Side-chain changes in a minibinder against a PqqD family peptide chaperone

Target sequence: MKTHESVPTPPRWALTYGADLSIRVWDGDCLVHHALSNDTHRLAAWLVPALERLAQQPPAALDELAALMDADLESAADALQQLERLLLVRRC

Starting binder sequence: GPPYEAILEGGTLTERMNLPPKEGVKLLEEALKEVLKVAEEEDEEVVRFIKEDIEEAKKADPKEARTLLQFALNYVFIVFMNAAAR

The two are predicted to dock like this:
Amino acid sequence: MKTHESVPTPPRWALTYGADLSIRVWDGDCLVHHALSNDTHRLAAWLVPALERLAQQPPAALDELAALMDADLESAADALQQLERLLLVRRC
Amino acid sequence: GPPYEAILEGGTLTERMNLPPKEGVKLLEEALKEVLKVAEEEDEEVVRFIKEDIEEAKKADPKEARTLLQFALNYVFIVFMNAAAR
């Protein structure tokens, strides 16, 4: 395998820590509880399909996650960066 | 890019409950009384979630009860934040 200095591959994403994630959805919002950290976040409900996909069969590529969120690639990447800052997902 | 929606709807709620489940249920039952004093029609679905999560937490094993009580706690704060914004 060649090194990736010349053409970086797009990152793939997974849940941080691989711990249980519980999701409650209502009225365009969701609450996401991360059992390992005991953190709870109020997030937009359109993120839910991506979070559920990552809980089932990590890792996943950006384009697959974008399609699940019905978002363009730029919006999906921005959302994943925000989730990364909340320590819910990680690059791999 | 220029998103039309932010991913954070109403902010990140980081409040945590580190009490044993029986004590957490008692605390949230008391908090529910305060919620009912300030809740309006727009809060009715969230109030129902609080009630349901408390009752389910009484029946659940400790790990699941902890999750349910965390949801209920965050719903309580949502109602209080809505009331404060009015």

The target is an HPr-rel-A system PqqD family peptide chaperone from Burkholderiales, or possibly one domain of it, and the binder has 86 residues. All structures and binding effects described here are computed predictions, not laboratory measurements.

The site lies mainly on the target's strands, which present Ser22, Ile23, Arg24, Trp26, Leu31, His33 and the stretch from Asn38 to Leu43. Loop residues such as Asp20 and Asp27 border it, along with helical Gln82 and Leu86. The starting binder meets the target with its second and third helices and two strands.

Step 1. Glu5Phe/Thr12Leu puts a hydrophobic residue on each binder strand. Glu5 only grazes target Trp46, and Thr12 rests against target His41. Against the starting design, the variant ties on predicted affinity. Its placement on the target is uncertain, so contacts cannot explain the tie. Neither change is kept.

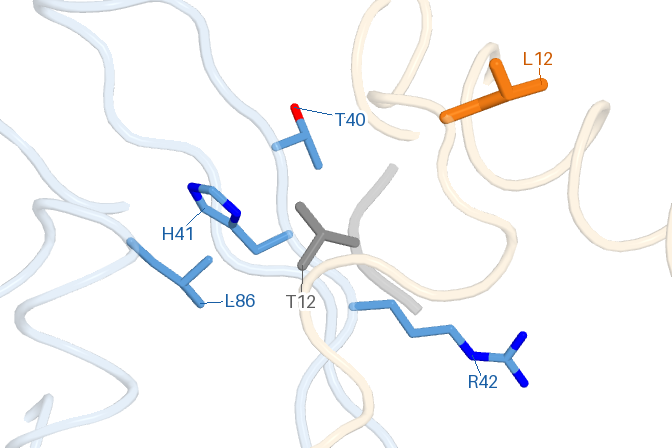
Thr12Leu overlaid on the earlier pose, with the old side chain gray, the new one orange, and target Thr40, His41, Arg42 and Leu86 blue. In every panel, a dashed line is a polar contact in that particular model; the text follows the consensus of the predictions, so the two can differ.

Step 2. Leu68Arg adds a charge to the binder's third helix, where leucine just reaches target Arg24. The variant's affinity is expected to stay level with the best design so far. Arg68 sits near the like charge of target Arg24, and two flexible side chains at the margin of the site may be able to ease that repulsion. Leu68 stays.

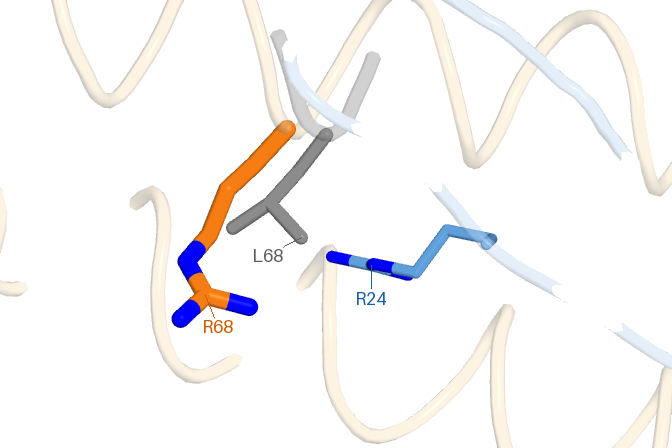
Leu68Arg beside target Arg24.

Step 3. Thr12Ser/Phe71Val shrinks two binder side chains. Thr12 touches target His41, while Phe71, on the third helix, nestles among target Ser22, Ile23, Arg24, Leu31 and His33. Predicted affinity for the target worsens. No reliable pose emerges. Valine plausibly cannot fill the space of the ring, although this step does not separate the two changes. Both are dropped.

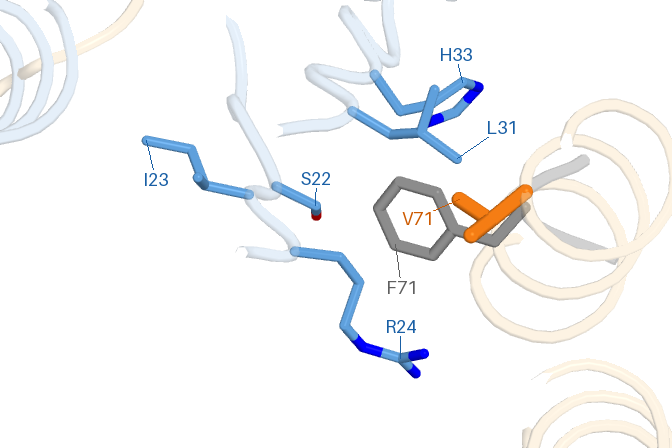
Phe71Val overlaid on the earlier pose, with target Ser22, Ile23, Arg24, Leu31 and His33.

Step 4. Lys63Thr replaces a third-helix lysine that forms a salt bridge with target Asp20. With this change, the variant is predicted to match the best design so far as a binder. Thr63 makes no lasting contact, and binder Thr67 loses its hydrogen bond to target His33. Both lost interactions seem dispensable, perhaps because water competes for them. Lys63 stays.

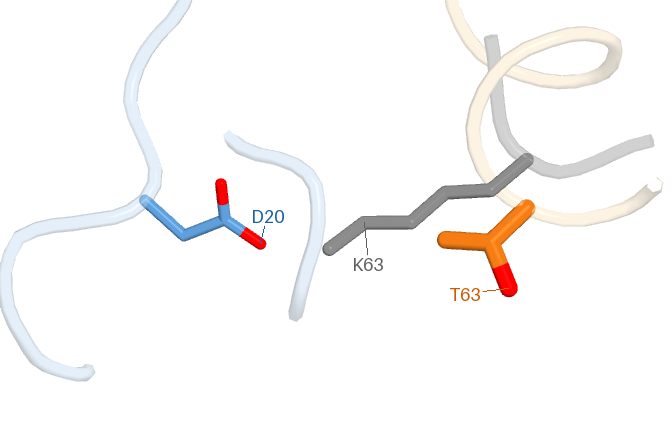
Lys63Thr with target Asp20.

Step 5. Phe71His puts a smaller, polar ring where the binder's phenylalanine contacts target Ser22, Ile23, Arg24, Leu31 and His33. The computed change in binding is a decrease. The variant cannot be placed with confidence, but this single change suggests that the patch needs the bulk or hydrophobicity of phenylalanine. Phe71 stays.

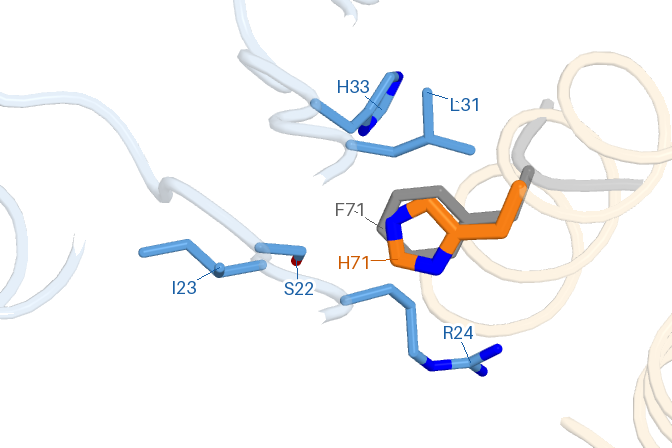
Phe71His overlaid on the earlier pose, with target Ser22, Ile23, Arg24, Leu31 and His33.

Step 6. Glu45Thr removes a negative charge on the binder's second helix that lies close to target Asp27. Under this change, modelled affinity hardly moves. Relieving repulsion could help in principle, but the pose is too uncertain to show why it does not here. Glu45 stays.

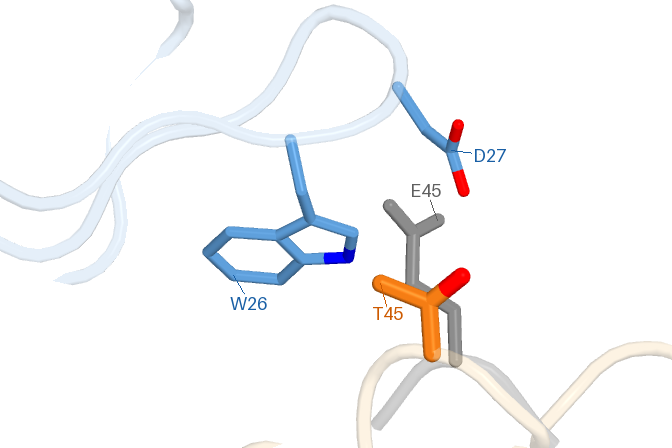
Glu45Thr with target Trp26 and Asp27.

Step 7. Glu9Gln neutralizes a first-strand residue that lies against target Leu43 and near the like charge of target Asp29. Against the best design so far, the variant ties on predicted affinity. Gln9 forms a backbone-to-backbone hydrogen bond with target Arg42 and touches target Arg42, Leu43 and Ala44. The added contacts bring no evident benefit, and the change is not kept.

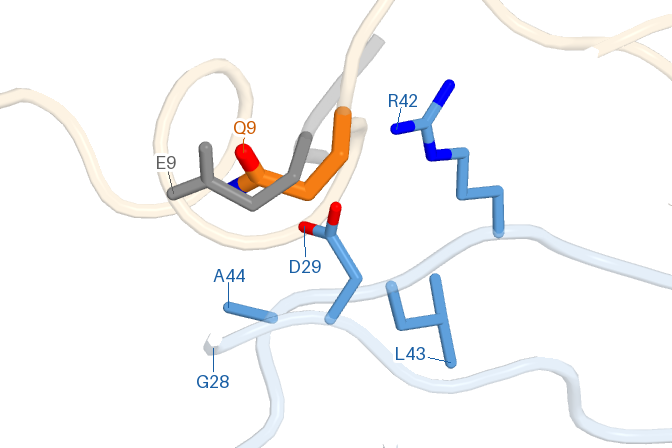
Glu9Gln with target Gly28, Asp29, Arg42, Leu43 and Ala44.

Step 8. Gln70Asn shortens a third-helix amide by one methylene. Gln70 leans on target His33 and Asn38 and hydrogen-bonds to target Thr40. The variant's affinity is predicted to rise far above the best design so far. Asn70 still touches target His33 but now hydrogen-bonds to target Asn38. The backbone of binder Met17 also gains a bond to that asparagine, while binder Asn74 loses contact with target Leu31. The shorter side chain may let helix and strand settle together around target Asn38. Gln70Asn is carried forward.

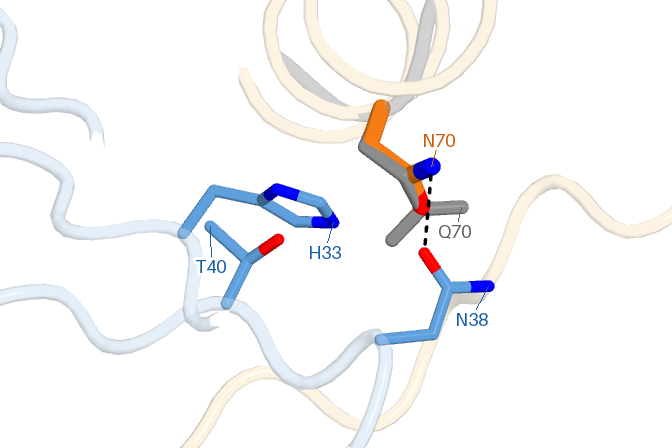
Gln70Asn with target His33, Asn38 and Thr40.

Step 9. Glu15Ala trims a residue on the binder's second strand that has no steady contact with the target. Predicted affinity improves greatly. The pose shifts, and binder Ala15 and Leu13 form backbone-to-backbone hydrogen bonds with target Thr40 and Arg42, respectively. Binder Thr14 meets target Asp39, and binder Thr12 leaves target His41 to hydrogen-bond with target Gln82. Binder Glu9 gives up the backbone bond and packing it has with target Arg42 in the preceding design. Removing the long, charged side chain probably lets the second strand pair with the target's strand. Glu15Ala is carried forward.

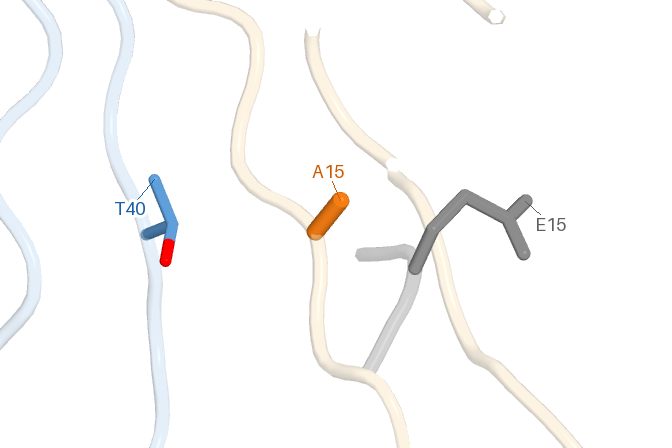
Glu15Ala with target Thr40.

Step 10. Leu13Lys/Val46Leu changes the binder's second strand and second helix. Leu13 pairs through its backbone with target Arg42, and Val46 brushes target Trp26. If both changes go ahead, the best design so far is expected to remain the better binder. Lys13 forms a salt bridge with target Asp39 in place of the backbone bond, and Leu46 presses on target Trp26. Binder Thr14 trades target Asp39 and His41 for a bond to the target Thr40 backbone, binder Thr12 loses its bond to target Gln82, and binder Phe71 gains contact with target Ile23. Disturbed strand pairing may outweigh the gains, though neither change is tested alone. Both are dropped.

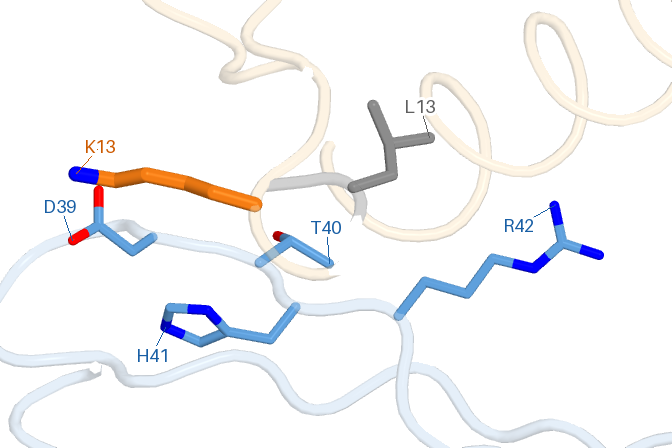
Leu13Lys with target Asp39, Thr40, His41 and Arg42.

Step 11. Ile78Asp puts an acid on the third helix, where isoleucine lies against target Trp26 and Arg42. The computed change in binding is a decrease. Asp78 forms a salt bridge with target Arg42 but no longer covers the tryptophan. The ion pair probably fails to repay the lost nonpolar contact and the cost of stripping water from a carboxylate. Ile78 stays.

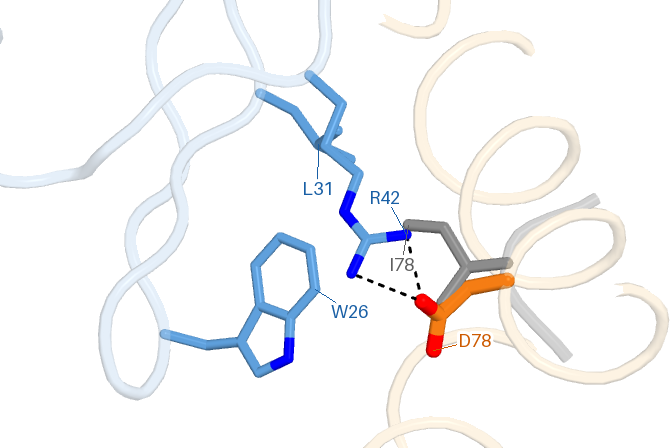
Ile78Asp with target Trp26, Leu31 and Arg42.

Step 12. Met17Leu/Asn74Gly changes the second strand and third helix. Met17 bonds through its backbone to target Asn38, while Asn74 at this stage touches target Leu31 and Thr40 and hydrogen-bonds to the latter's backbone. Under these changes, predicted affinity moves upward. Leu17 keeps the backbone bond, and Gly74 scarcely reaches target Leu31. Binder Phe71, Tyr75 and Ile78 gain contact with target Ile23, Arg24 and Leu31, respectively, while binder Thr67 loses its bond to target His33. Glycine may let the helix sit closer, but the credit belongs to the pair. Both are carried forward.

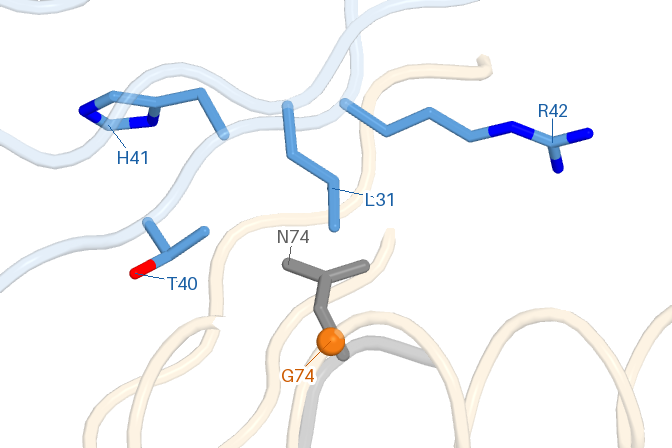
Asn74Gly with target Leu31, Thr40, His41 and Arg42.

Step 13. Asn70Ser further shortens the binder residue that touches target His33 and hydrogen-bonds to target Asn38. Against the best design so far, the variant ties on modelled affinity. Ser70 makes the same contacts, suggesting that a short hydroxyl side chain can do the amide's job. Asn70 stays.

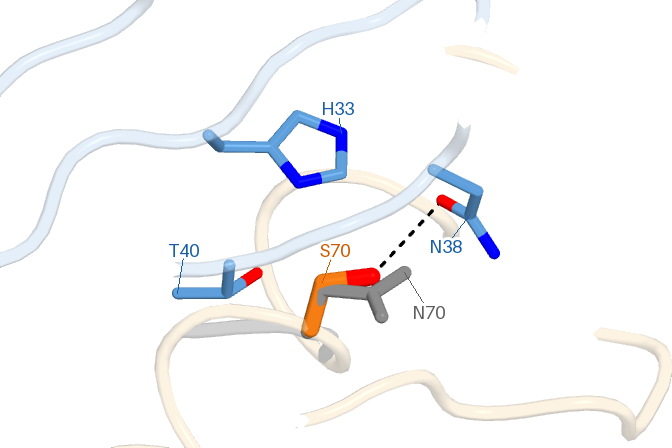
Asn70Ser with target His33, Asn38 and Thr40.

Step 14. Lys63Tyr replaces the third-helix lysine, which by now only grazes target Asp20. The variant's affinity is expected to stay level with the best design so far. Tyr63 hydrogen-bonds to that aspartate, but as in step 4, contact with this loop appears to matter little. Lys63 stays.

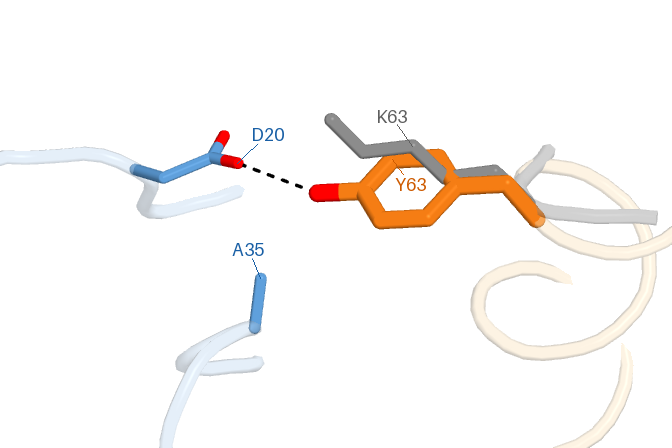
Lys63Tyr with target Asp20 and Ala35.

Step 15. Leu27Phe/Glu44Lys changes residues on the binder's first and second helices, neither in lasting contact with the target. Predicted affinity is maintained. Binder Met81 gains contact with target Arg42, but neither new side chain engages the target, which likely explains the tie. Neither change is kept.

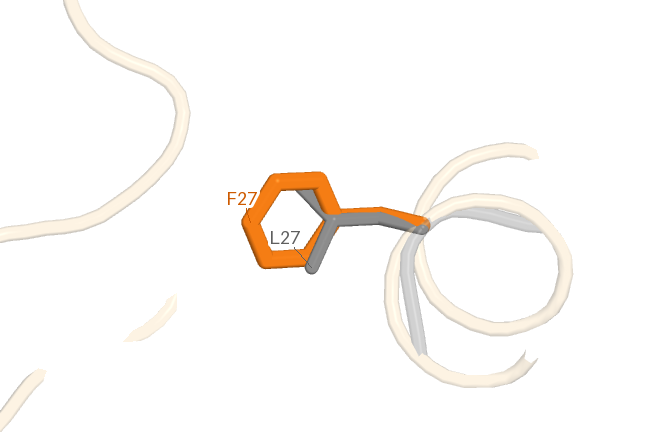
Leu27Phe, with no target residue near enough to be drawn.

Step 16. Glu45Ser/Leu68Met changes the binder acid near target Asp27 and the binder leucine that skims target Arg24. With both changes, the variant is predicted to match the best design so far. Ser45 and Met68 only brush those same partners, and binder Tyr75 loses its packing against target Arg24. Both positions seem peripheral, although small opposing effects could cancel. Neither change is kept.

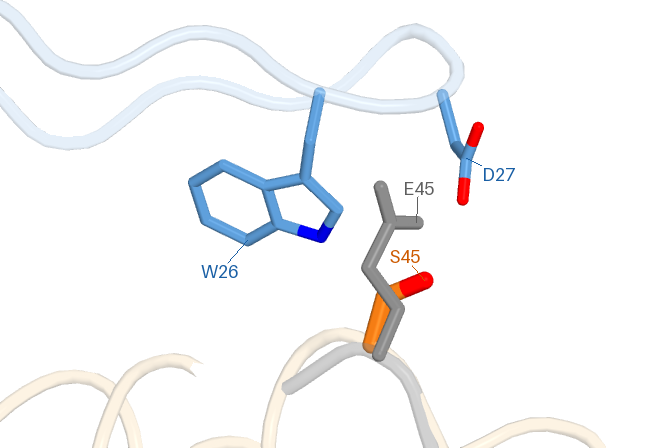
Glu45Ser with target Trp26 and Asp27.

Step 17. Glu45Asn swaps the second-helix acid near target Asp27 for a neutral amide. The computed change in binding is essentially none. Asn45 turns a like-charge encounter into a hydrogen bond with target Asp27, which may be worth little at the edge of the site. Glu45 stays.

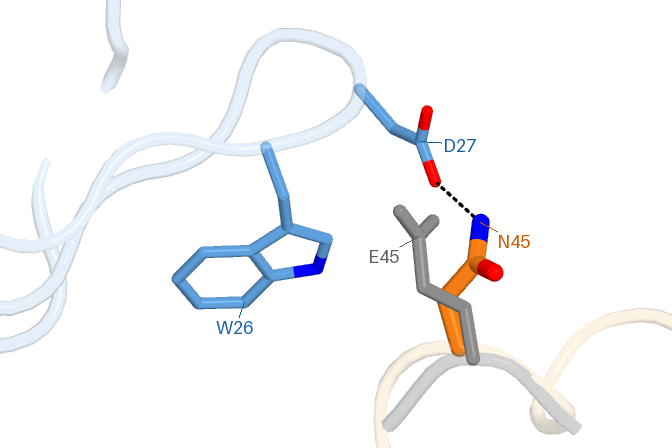
Glu45Asn with target Trp26 and Asp27.

The best design overall comes from step 12 and carries Glu15Ala/Met17Leu/Gln70Asn/Asn74Gly. It is predicted to bind far better than the start, and its interface is modelled with confidence.

Final binder sequence: GPPYEAILEGGTLTARLNLPPKEGVKLLEEALKEVLKVAEEEDEEVVRFIKEDIEEAKKADPKEARTLLNFALGYVFIVFMNAAAR

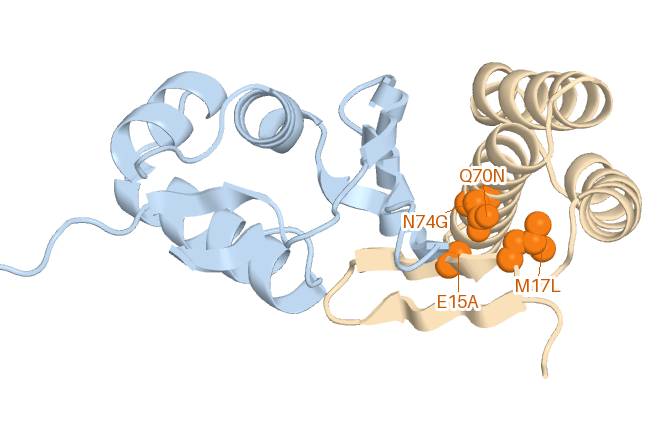
The whole final complex, with the target pale blue, the binder pale orange, and the side chains that differ from the start as orange spheres.

The predictions favor a binder that pairs a strand with the target and lays a helix closely alongside. On the strand, binder positions 13, 15 and 17 bond through their backbones to target Arg42, Thr40 and Asn38, and alanine is strongly preferred to glutamate at 15. Binder Thr12, Thr14 and Arg16 add polar contacts with target Gln82, His41 and Asp39, respectively.

On the third helix, the predictions favor a short polar residue at 70, asparagine or serine, facing target Asn38. They also favor phenylalanine at 71, nonpolar isoleucine at 78, and glycine at 74 when combined with leucine at 17. Binder Val46, Phe49 and Tyr75 help cover target Trp26, and binder Asp53 pairs with target Arg24, though none of these is tested alone.

The changes to avoid are a smaller or more polar residue at binder position 71 and salt bridges gained at the expense of strand pairing or hydrophobic packing. The changes tried at binder positions 9, 45, 63 and 68 leave predicted binding about the same, even when they add a hydrogen bond or remove a repulsion.